A phenylalanine at the end of a helix marks this binding site, with a tyrosine and several stretches of accessible backbone nearby. The target is a PilT protein domain protein from Granulicella tundricola, and the binder is a helical miniprotein of 72 residues. Every structure and binding outcome described here comes from computational prediction, and none is measured.

Target sequence: MDLLLDSHPMLWSMYEPERLSPSVASLIFDRTNRLFASLGSIMDISHKAAFHKLPLVGSNVYKLLEQLRKYDCTILPITQPDVLAATALPLIHGDPFDRLYIAQAQRHRLTILTKDEHMKKYDVQTIW

Starting binder: MEEEARQLFRRALEVLERAERRAARRGGATPREERDAEELREIMADAIAEARRGEPLEETLERMRRVIERLA

Predicted structure:
């Protein structure tokens, strides 16, 4: 499967794996699945850490990128088509990064690994 | 080997969850419990990385089994 990691399962797989569902953990562990992460997730994590001064375990962006590399995770750049597709999506909730993830998932035919029930309101596949 | 690794990883998830519940009922984890839980989390991240890259898992799984037994 081609899987897009939401910010939470990304961090949880690295630092708090007990918060993953057994299904999501198995999917991440299975190297026959391709893992993807958005630069939007990295921006979102960095933004929240800076604004709230949260001592996230391993919250250094360089460590996050290095761990994604160790996971053989493809990092998706943010492209102009991604941005245009994201702005065309309904504004159901206020997080601008969510529409970006959904647009990228649609354009790349990815299934989003997410606990967020609000993402189910869009035309994307999600697993938890 | 990969199937056994997946099963051991699921057991590690269960053990961490049970340990968290025990600590919550008691009002906090002991320093030893915190060290063991953190060690298990680190081993689990190592196991994911090694599995994702197709690298040998034998040593990491043995480390995982030992910490699971201490924390179970």
């Amino acid at each position: 499967m081609d899987l897009l990691l939401d910010s939470h399962p990304m961090l949880w797989s690295m630092y708090e794996p007990e918060r993953l569902s057994p299904s999501v953990a198995s999917l991440i562990f299975d190297r026959t699945n391709r893992l993807f992460a958005s630069l939007g997730s990295i921006m979102d994590i960095s933004h929240k850490a800076a604004f709230h001064k949260l001592p996230l375990v391993g919250s250094n962006v360089y460590k996050l990128l290095e761990q994604l590399r160790k996971y053989d995770c493809t990092i998706l750049p943010i492209t102009q088509p991604d941005v245009l597709a994201a702005t065309a999506l309904p504004l159901i909730h206020g997080d601008p990064f969510d529409r970006l993830y959904i647009a990228q998932a649609q354009r790349h035919r990815l299934t989003i690994l997410t606990k967020d029930e609000h993402m189910k309101k869009y035309d994307v596949q999600t697993i938890w | 080997m990969e199937e056994e690794a997946r099963q051991l990883f699921r057991r590690a998830l269960e053990v961490l969850e049970r340990a968290e519940r025990r600590a919550a009922r008691r009002g906090g984890a002991t320093p030893r419990e915190e060290r063991d839980a953190e060690e298990l989390r680190e081993i689990m991240a190592d196991a994911i990385a090694e599995a994702r890259r197709g690298e040998p898992l034998e040593e990491t799984l043995e480390r995982m089994r030992r910490v699971i037994e201490r924390l179970a």

The phenylalanine is target F29, and at the start binder A5, R6, F9 and A51 surround it. The binder's first helix runs on toward target P17, E18 and R19. Its second helix sets I48 and A49 against the tyrosine, target Y71, while binder R52 hydrogen-bonds to the backbone of target I28, D30, N33 and Y71. Each trial modifies the parent, meaning the best design so far, and is compared with it. All replacements are in the binder.

Trial 1 makes R6L, I48M and A51E, and predicted affinity falls sharply. In the parent, R6 and A51 lie against target F29, and I48 against target Y71. The variant has no reliable placement on the target. Forcing a charged glutamate into alanine's space beside an aromatic ring could be costly, though the three effects cannot be separated.

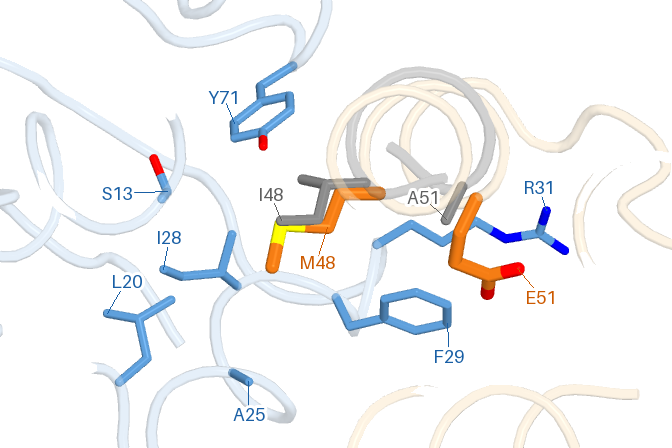
I48M and A51E near target I28, F29 and Y71, with old side chains in gray, new ones in orange and target residues in blue. These views use one predicted model apiece and draw its polar contacts as dashes; the text counts only contacts that most of the models share.

Trial 2 combines E17Q, E20F and R52Q, and is far inferior by the score. Binder E17 only grazes target E18 in the parent, but E20 forms a salt bridge with target R19, and R52 holds the target backbone. Phenylalanine cannot make that bridge, and glutamine has less reach and fewer donors than arginine. Either may explain why no convincing complex emerges.

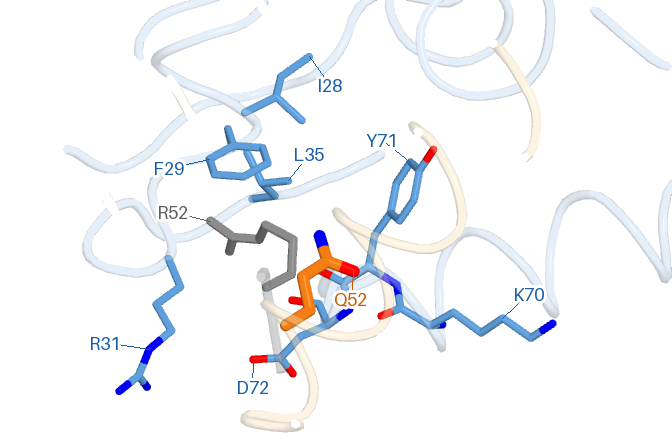
R52Q overlaid on the parent's pose, among target I28, R31, L35 and Y71.

With L13D, I48V and R53W in trial 3, the modelled interaction gets much weaker. The original side chains rest on target P17, Y71 and K70, respectively, and the new ones cannot be placed with confidence. A carboxylate facing the nonpolar ring of a proline is one plausible liability.

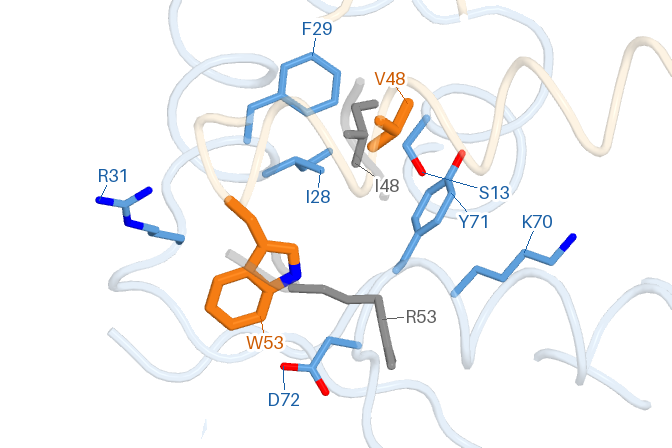
I48V and R53W beside target I28, F29, K70 and Y71.

Trial 4, carrying L13F, R52E and R53W, is predicted to bind far more weakly. Its docking is uncertain, leaving in doubt the contacts that L13 and R53 make with target P17 and K70. Glutamate also cannot donate hydrogen bonds to backbone carbonyls as R52 can, which probably contributes.

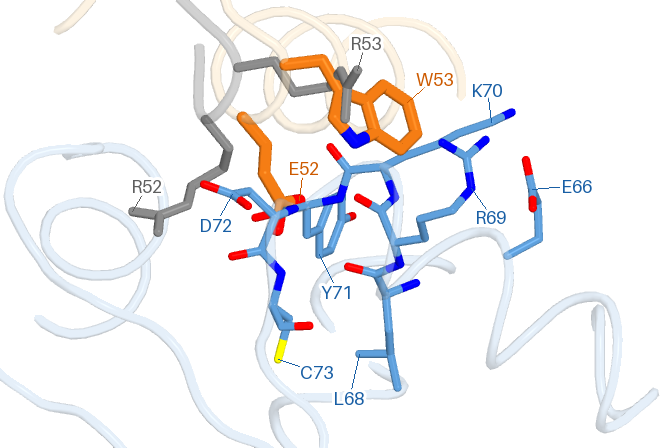
R52E and R53W superimposed on the parent's pose, near target K70, Y71 and D72.

Trial 5 makes E17R, and predicted affinity rises. Where the glutamate on the first helix hardly reaches target E18, arginine hydrogen-bonds to the backbone of target E18 and L20. A long, positive donor appears to suit this acidic spot, enough to outweigh the loss of the salt bridge between binder E20 and target R19. E17R is carried forward.

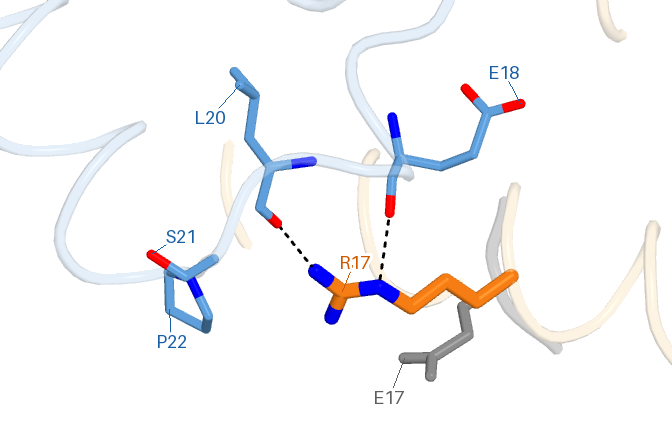
E17R alongside target E18, L20, S21 and P22.

In trial 6, R17K, A47V and R52N together are expected to hurt badly. A47 only skims target F29 in the parent, whereas both arginines bond to the target backbone. No dependable pose is found, perhaps because neither lysine nor asparagine reproduces arginine's long reach and flat array of donors.

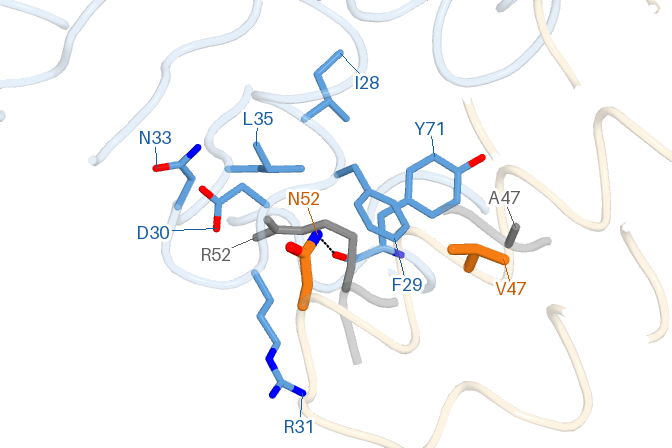
R52N and A47V with target I28, F29, D30, N33 and Y71.

Trial 7 introduces M44H, A47G and A49V, leaving predicted affinity about level. Histidine takes over methionine's contact with target P17, valine sits against target K70 and Y71 as alanine does, and glycine gives up a marginal touch on target F29. These second-helix positions seem to allow some variation, but the parent stays.

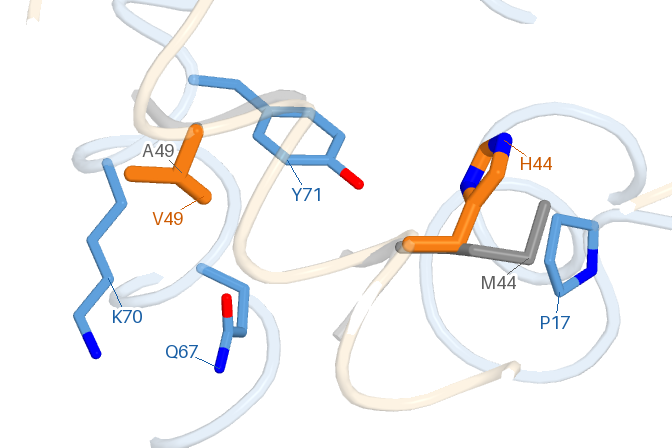
A49V and M44H near target P17, Q67, K70 and Y71.

Trial 8 brings E2Y, F9Y and R18E, and the variant is superior by the score. Binder E2 has no lasting contact, but Y2 lies against target F29 and R31 and hydrogen-bonds to their backbone. Y9 preserves the aromatic contact with target F29, and binder position 18 stays off the interface. Elsewhere, binder R17 gains contact with target E18, and I48 trades target S13 for I28. Y2, offering both a ring and a hydroxyl, is the likeliest contributor, although it is not tested alone. All three replacements enter the parent.

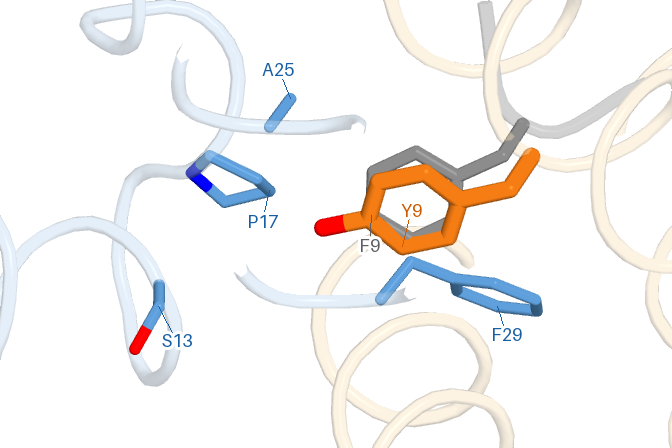
F9Y with target S13, P17, A25 and F29.

Trial 9 tests E20N, A49W and A51D, and the modelled interaction weakens greatly. The binder adopts a different pose. W49 spreads over target S13, I28, F29, L35 and Y71, where alanine meets K70 and Y71, and D51 loses the contact with target F29. Position 20 moves away from the like charge of target E18 but finds little else. The tryptophan's many contacts may reflect a displaced helix more than an improved fit.

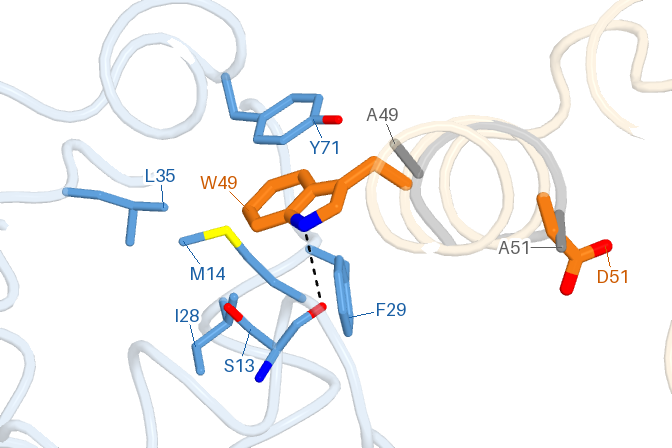
A49W and A51D near target S13, F29 and Y71, with the parent overlaid on the new pose.

For trial 10, the replacements are L16I, R41K and A45L, and predicted affinity falls steeply. I16 still touches target E18, K41 keeps the salt bridge to it, and L45 makes fuller contact with target M14, Q67 and Y71 than alanine does. However, binder I48 loses target I28, and A49 loses target Y71. The larger leucine may prop the second helix away from the surface.

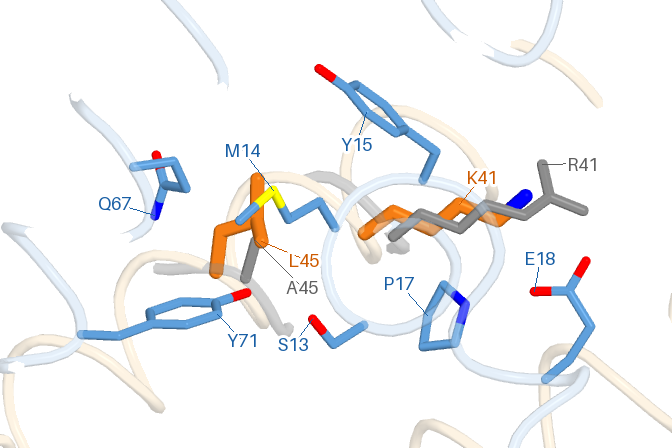
R41K and A45L among target M14, P17, E18, Q67 and Y71.

Trial 11 makes L13F, R17V and R41V, and is much inferior by the score. Valine can supply neither the backbone hydrogen bonds of R17 nor the salt bridge from R41 to target E18, while phenylalanine adds bulk where L13 meets target P17. The binder has no well-defined position, plausibly because it loses its polar hold on this end of the site.

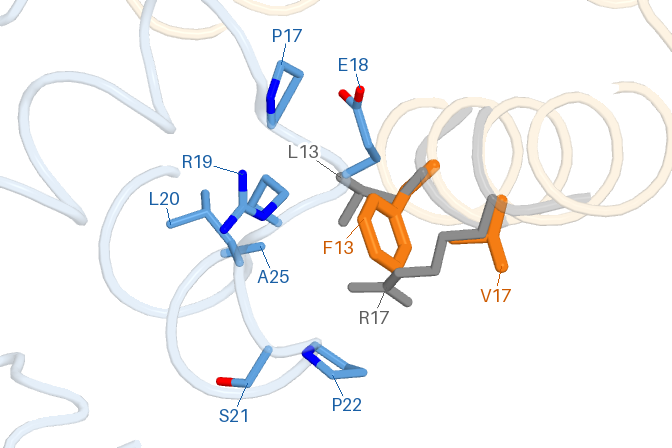
L13F and R17V mapped onto the parent's pose, beside target P17, E18, L20 and A25.

M44K, I48F and R53E make up trial 12, which is predicted to bind much more weakly. In the parent, M44 covers target P17, I48 fits against target I28 and Y71, and R53 lies along target K70. The variant's geometry is too uncertain to interpret, though a rigid ring at binder position 48 could crowd its neighbours.

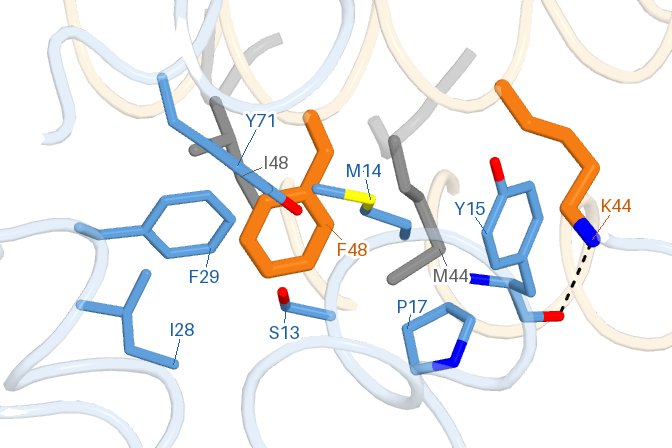
I48F and M44K near target P17, I28, F29 and Y71.

Trial 13 applies R41E, A51V and R52V, and the modelled interaction gets far weaker. No trustworthy arrangement remains. R41E would turn attraction to target E18 into repulsion, A51V enlarges a residue already against target F29, and R52V removes the side chain's hydrogen bonds to the target backbone. Any of these could contribute.

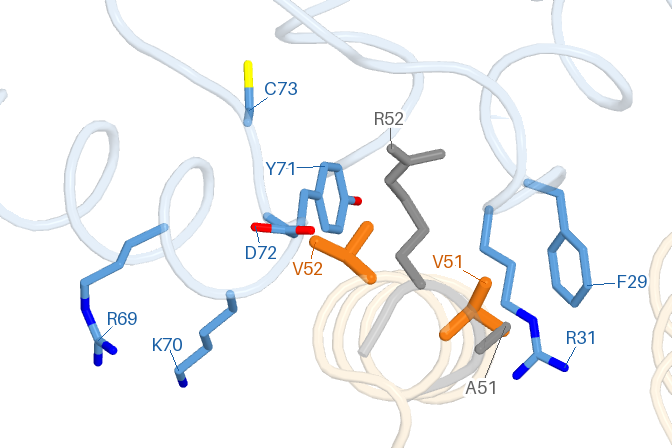
R52V and A51V placed on the parent's pose, with target F29, R31, K70 and Y71.

In trial 14, the set A47L, A49G and A51W is expected to hurt considerably. L47 now reaches target F29, and W51 adds hydrogen bonds to the backbone of target F29 and R31. Against that, G49 nearly lets go of target K70 and Y71, and binder R17 lies less closely on target E18. Glycine may also destabilize the helix, but the contacts alone do not explain so large a loss.

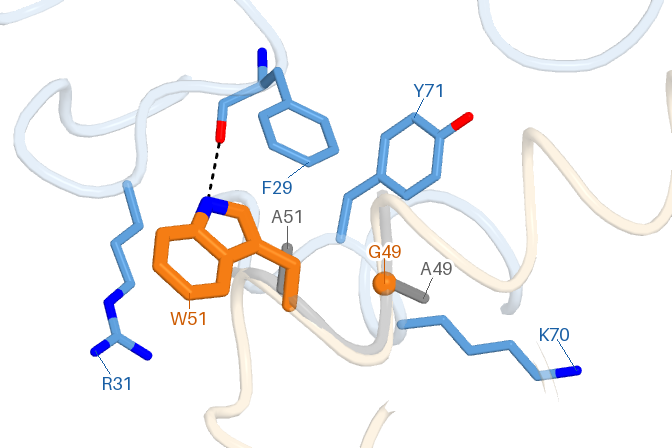
A51W and A49G beside target F29, R31, K70 and Y71.

Trial 15 combines M1G, R10L and L13M, and is predicted to bind more tightly. Binder R10 only brushes target S26, whereas L10 settles on target P22. Position 13 exchanges target P17 for E18, L20 and A25, and position 1 has no persistent contact before or after. Binder R6 also gains a hydrogen bond to target S26, and Y9 reaches target A25. Leucine and flexible methionine seem to seat the first helix better on this largely nonpolar patch, though their shares are unknown. All three replacements are kept.

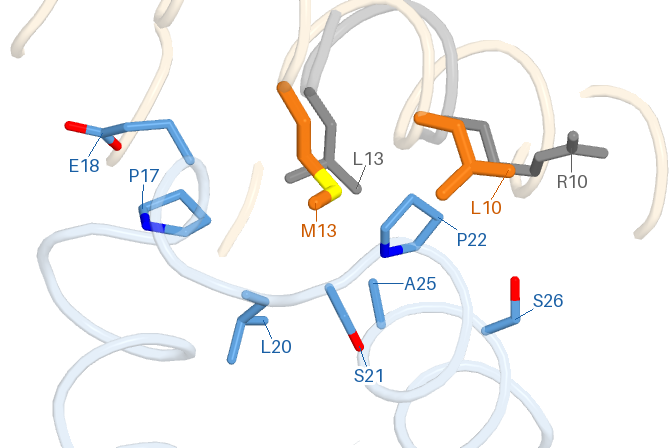
L13M and R10L along target P17, E18, L20, P22, A25 and S26.

Trial 16 makes I48D, and predicted affinity falls a long way. Aspartate still touches target Y71 but loses isoleucine's contact with target I28, and a new contact between binder M13 and target P17 does not compensate. Here the loss traces to one replacement, probably because it buries a charge between hydrophobic side chains.

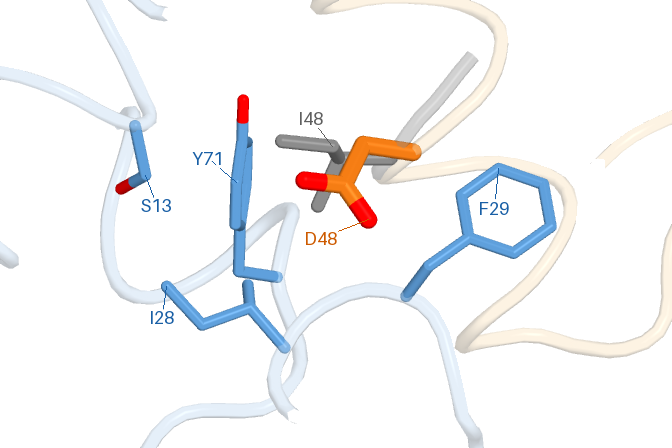
I48D among target S13, I28, F29 and Y71.

Trial 17, with A5V, M13N and R53D, is markedly inferior by the score. V5 stays on target F29, but N13 leaves target E18, L20 and A25 for S13, and D53 comes off target K70. Binder L10 and L16 also lose target P22 and E18, respectively. A short polar residue at position 13 may be unable to keep the first helix seated.

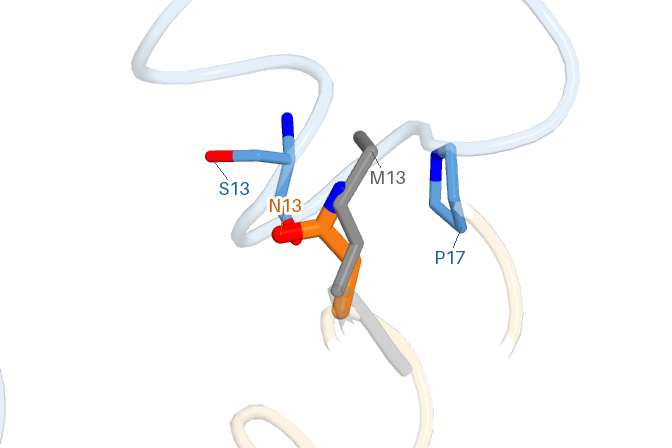
M13N near target S13 and P17, with the parent superimposed on the new pose.

Trial 18 tests A45S, and the modelled interaction is essentially unchanged. Alanine sits at the fringe of target S13, M14, Q67 and Y71, and serine adds hydrogen bonds to the last two. These may only repay the cost of taking the hydroxyl out of water. The parent keeps A45.

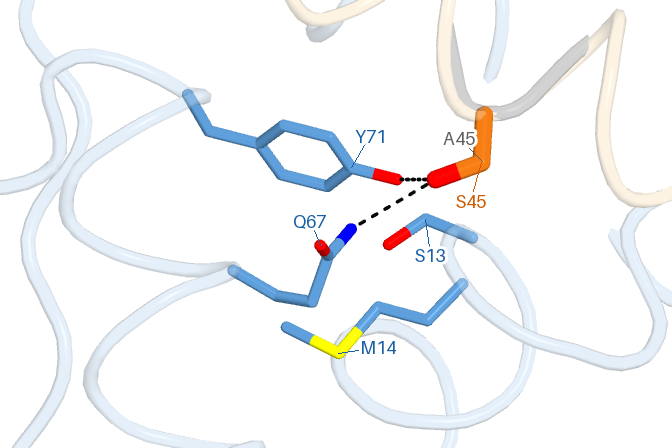
A45S with target S13, M14, Q67 and Y71.

Trial 19 introduces R6D, L10F and R52L, and is predicted to bind far more weakly. D6 retains a hydrogen bond to target S26 but leaves F29, and F10 scarcely meets target P22. L52 lies against target I28 and Y71 and makes a main-chain hydrogen bond with target D72, but arginine's network is gone. The pose shifts and binder M13 loses its contacts, suggesting that the disruption spreads across the interface.

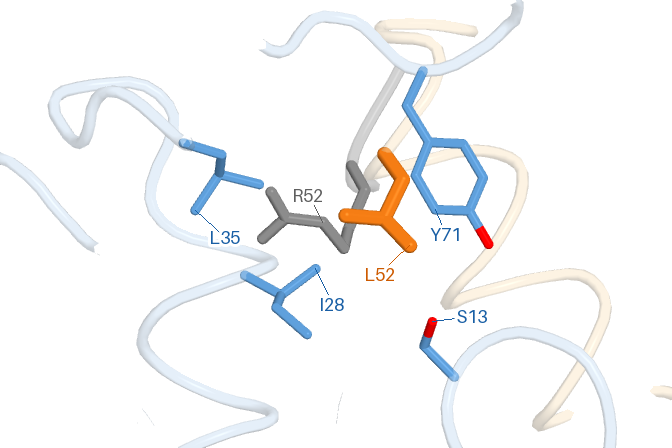
R52L near target I28, L35 and Y71, with the parent aligned to the new pose.

The best design overall is that of trial 15, which is far superior to the start by the score and has a confidently predicted interface. It carries M1G, E2Y, F9Y, R10L, L13M, E17R and R18E.

Final binder: GYEEARQLYLRAMEVLREAERRAARRGGATPREERDAEELREIMADAIAEARRGEPLEETLERMRRVIERLA

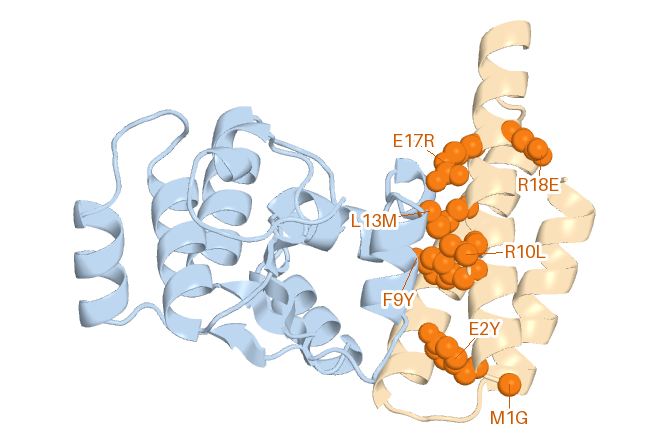
The whole final complex, with the target in pale blue, the binder in pale orange and side chains that differ from the start as orange spheres.

The predictions favor a binder that covers the target's nonpolar surface and hydrogen-bonds to the backbone on either side. Target F29 is enclosed by aromatic residues at binder positions 2 and 9, small alanines at 5 and 51, and the side chain of R6. Binder position 48 suits an isoleucine against target I28 and Y71, while leucine at 10 and methionine at 13 together cover target P22, L20 and A25.

For the polar contacts, the predictions favor arginine: binder R17 for the backbone of target E18 and L20, R41 for a salt bridge with target E18, and R52 for the backbone of target I28, D30, N33 and Y71. The evidence is most direct for R17 and I48, whose positions are each tested alone. Every variant lacking R52 fares much worse, but each also carries other replacements.

The models argue against an acid at binder position 48 and, less directly, against short polar residues at 13, acids at 51, and bulky side chains at 45, 49 or 51, where the second helix lies close to the target. Modest replacements such as serine at 45 or valine at 49 appear tolerated. Added contacts do not by themselves raise predicted affinity, especially when they displace existing ones.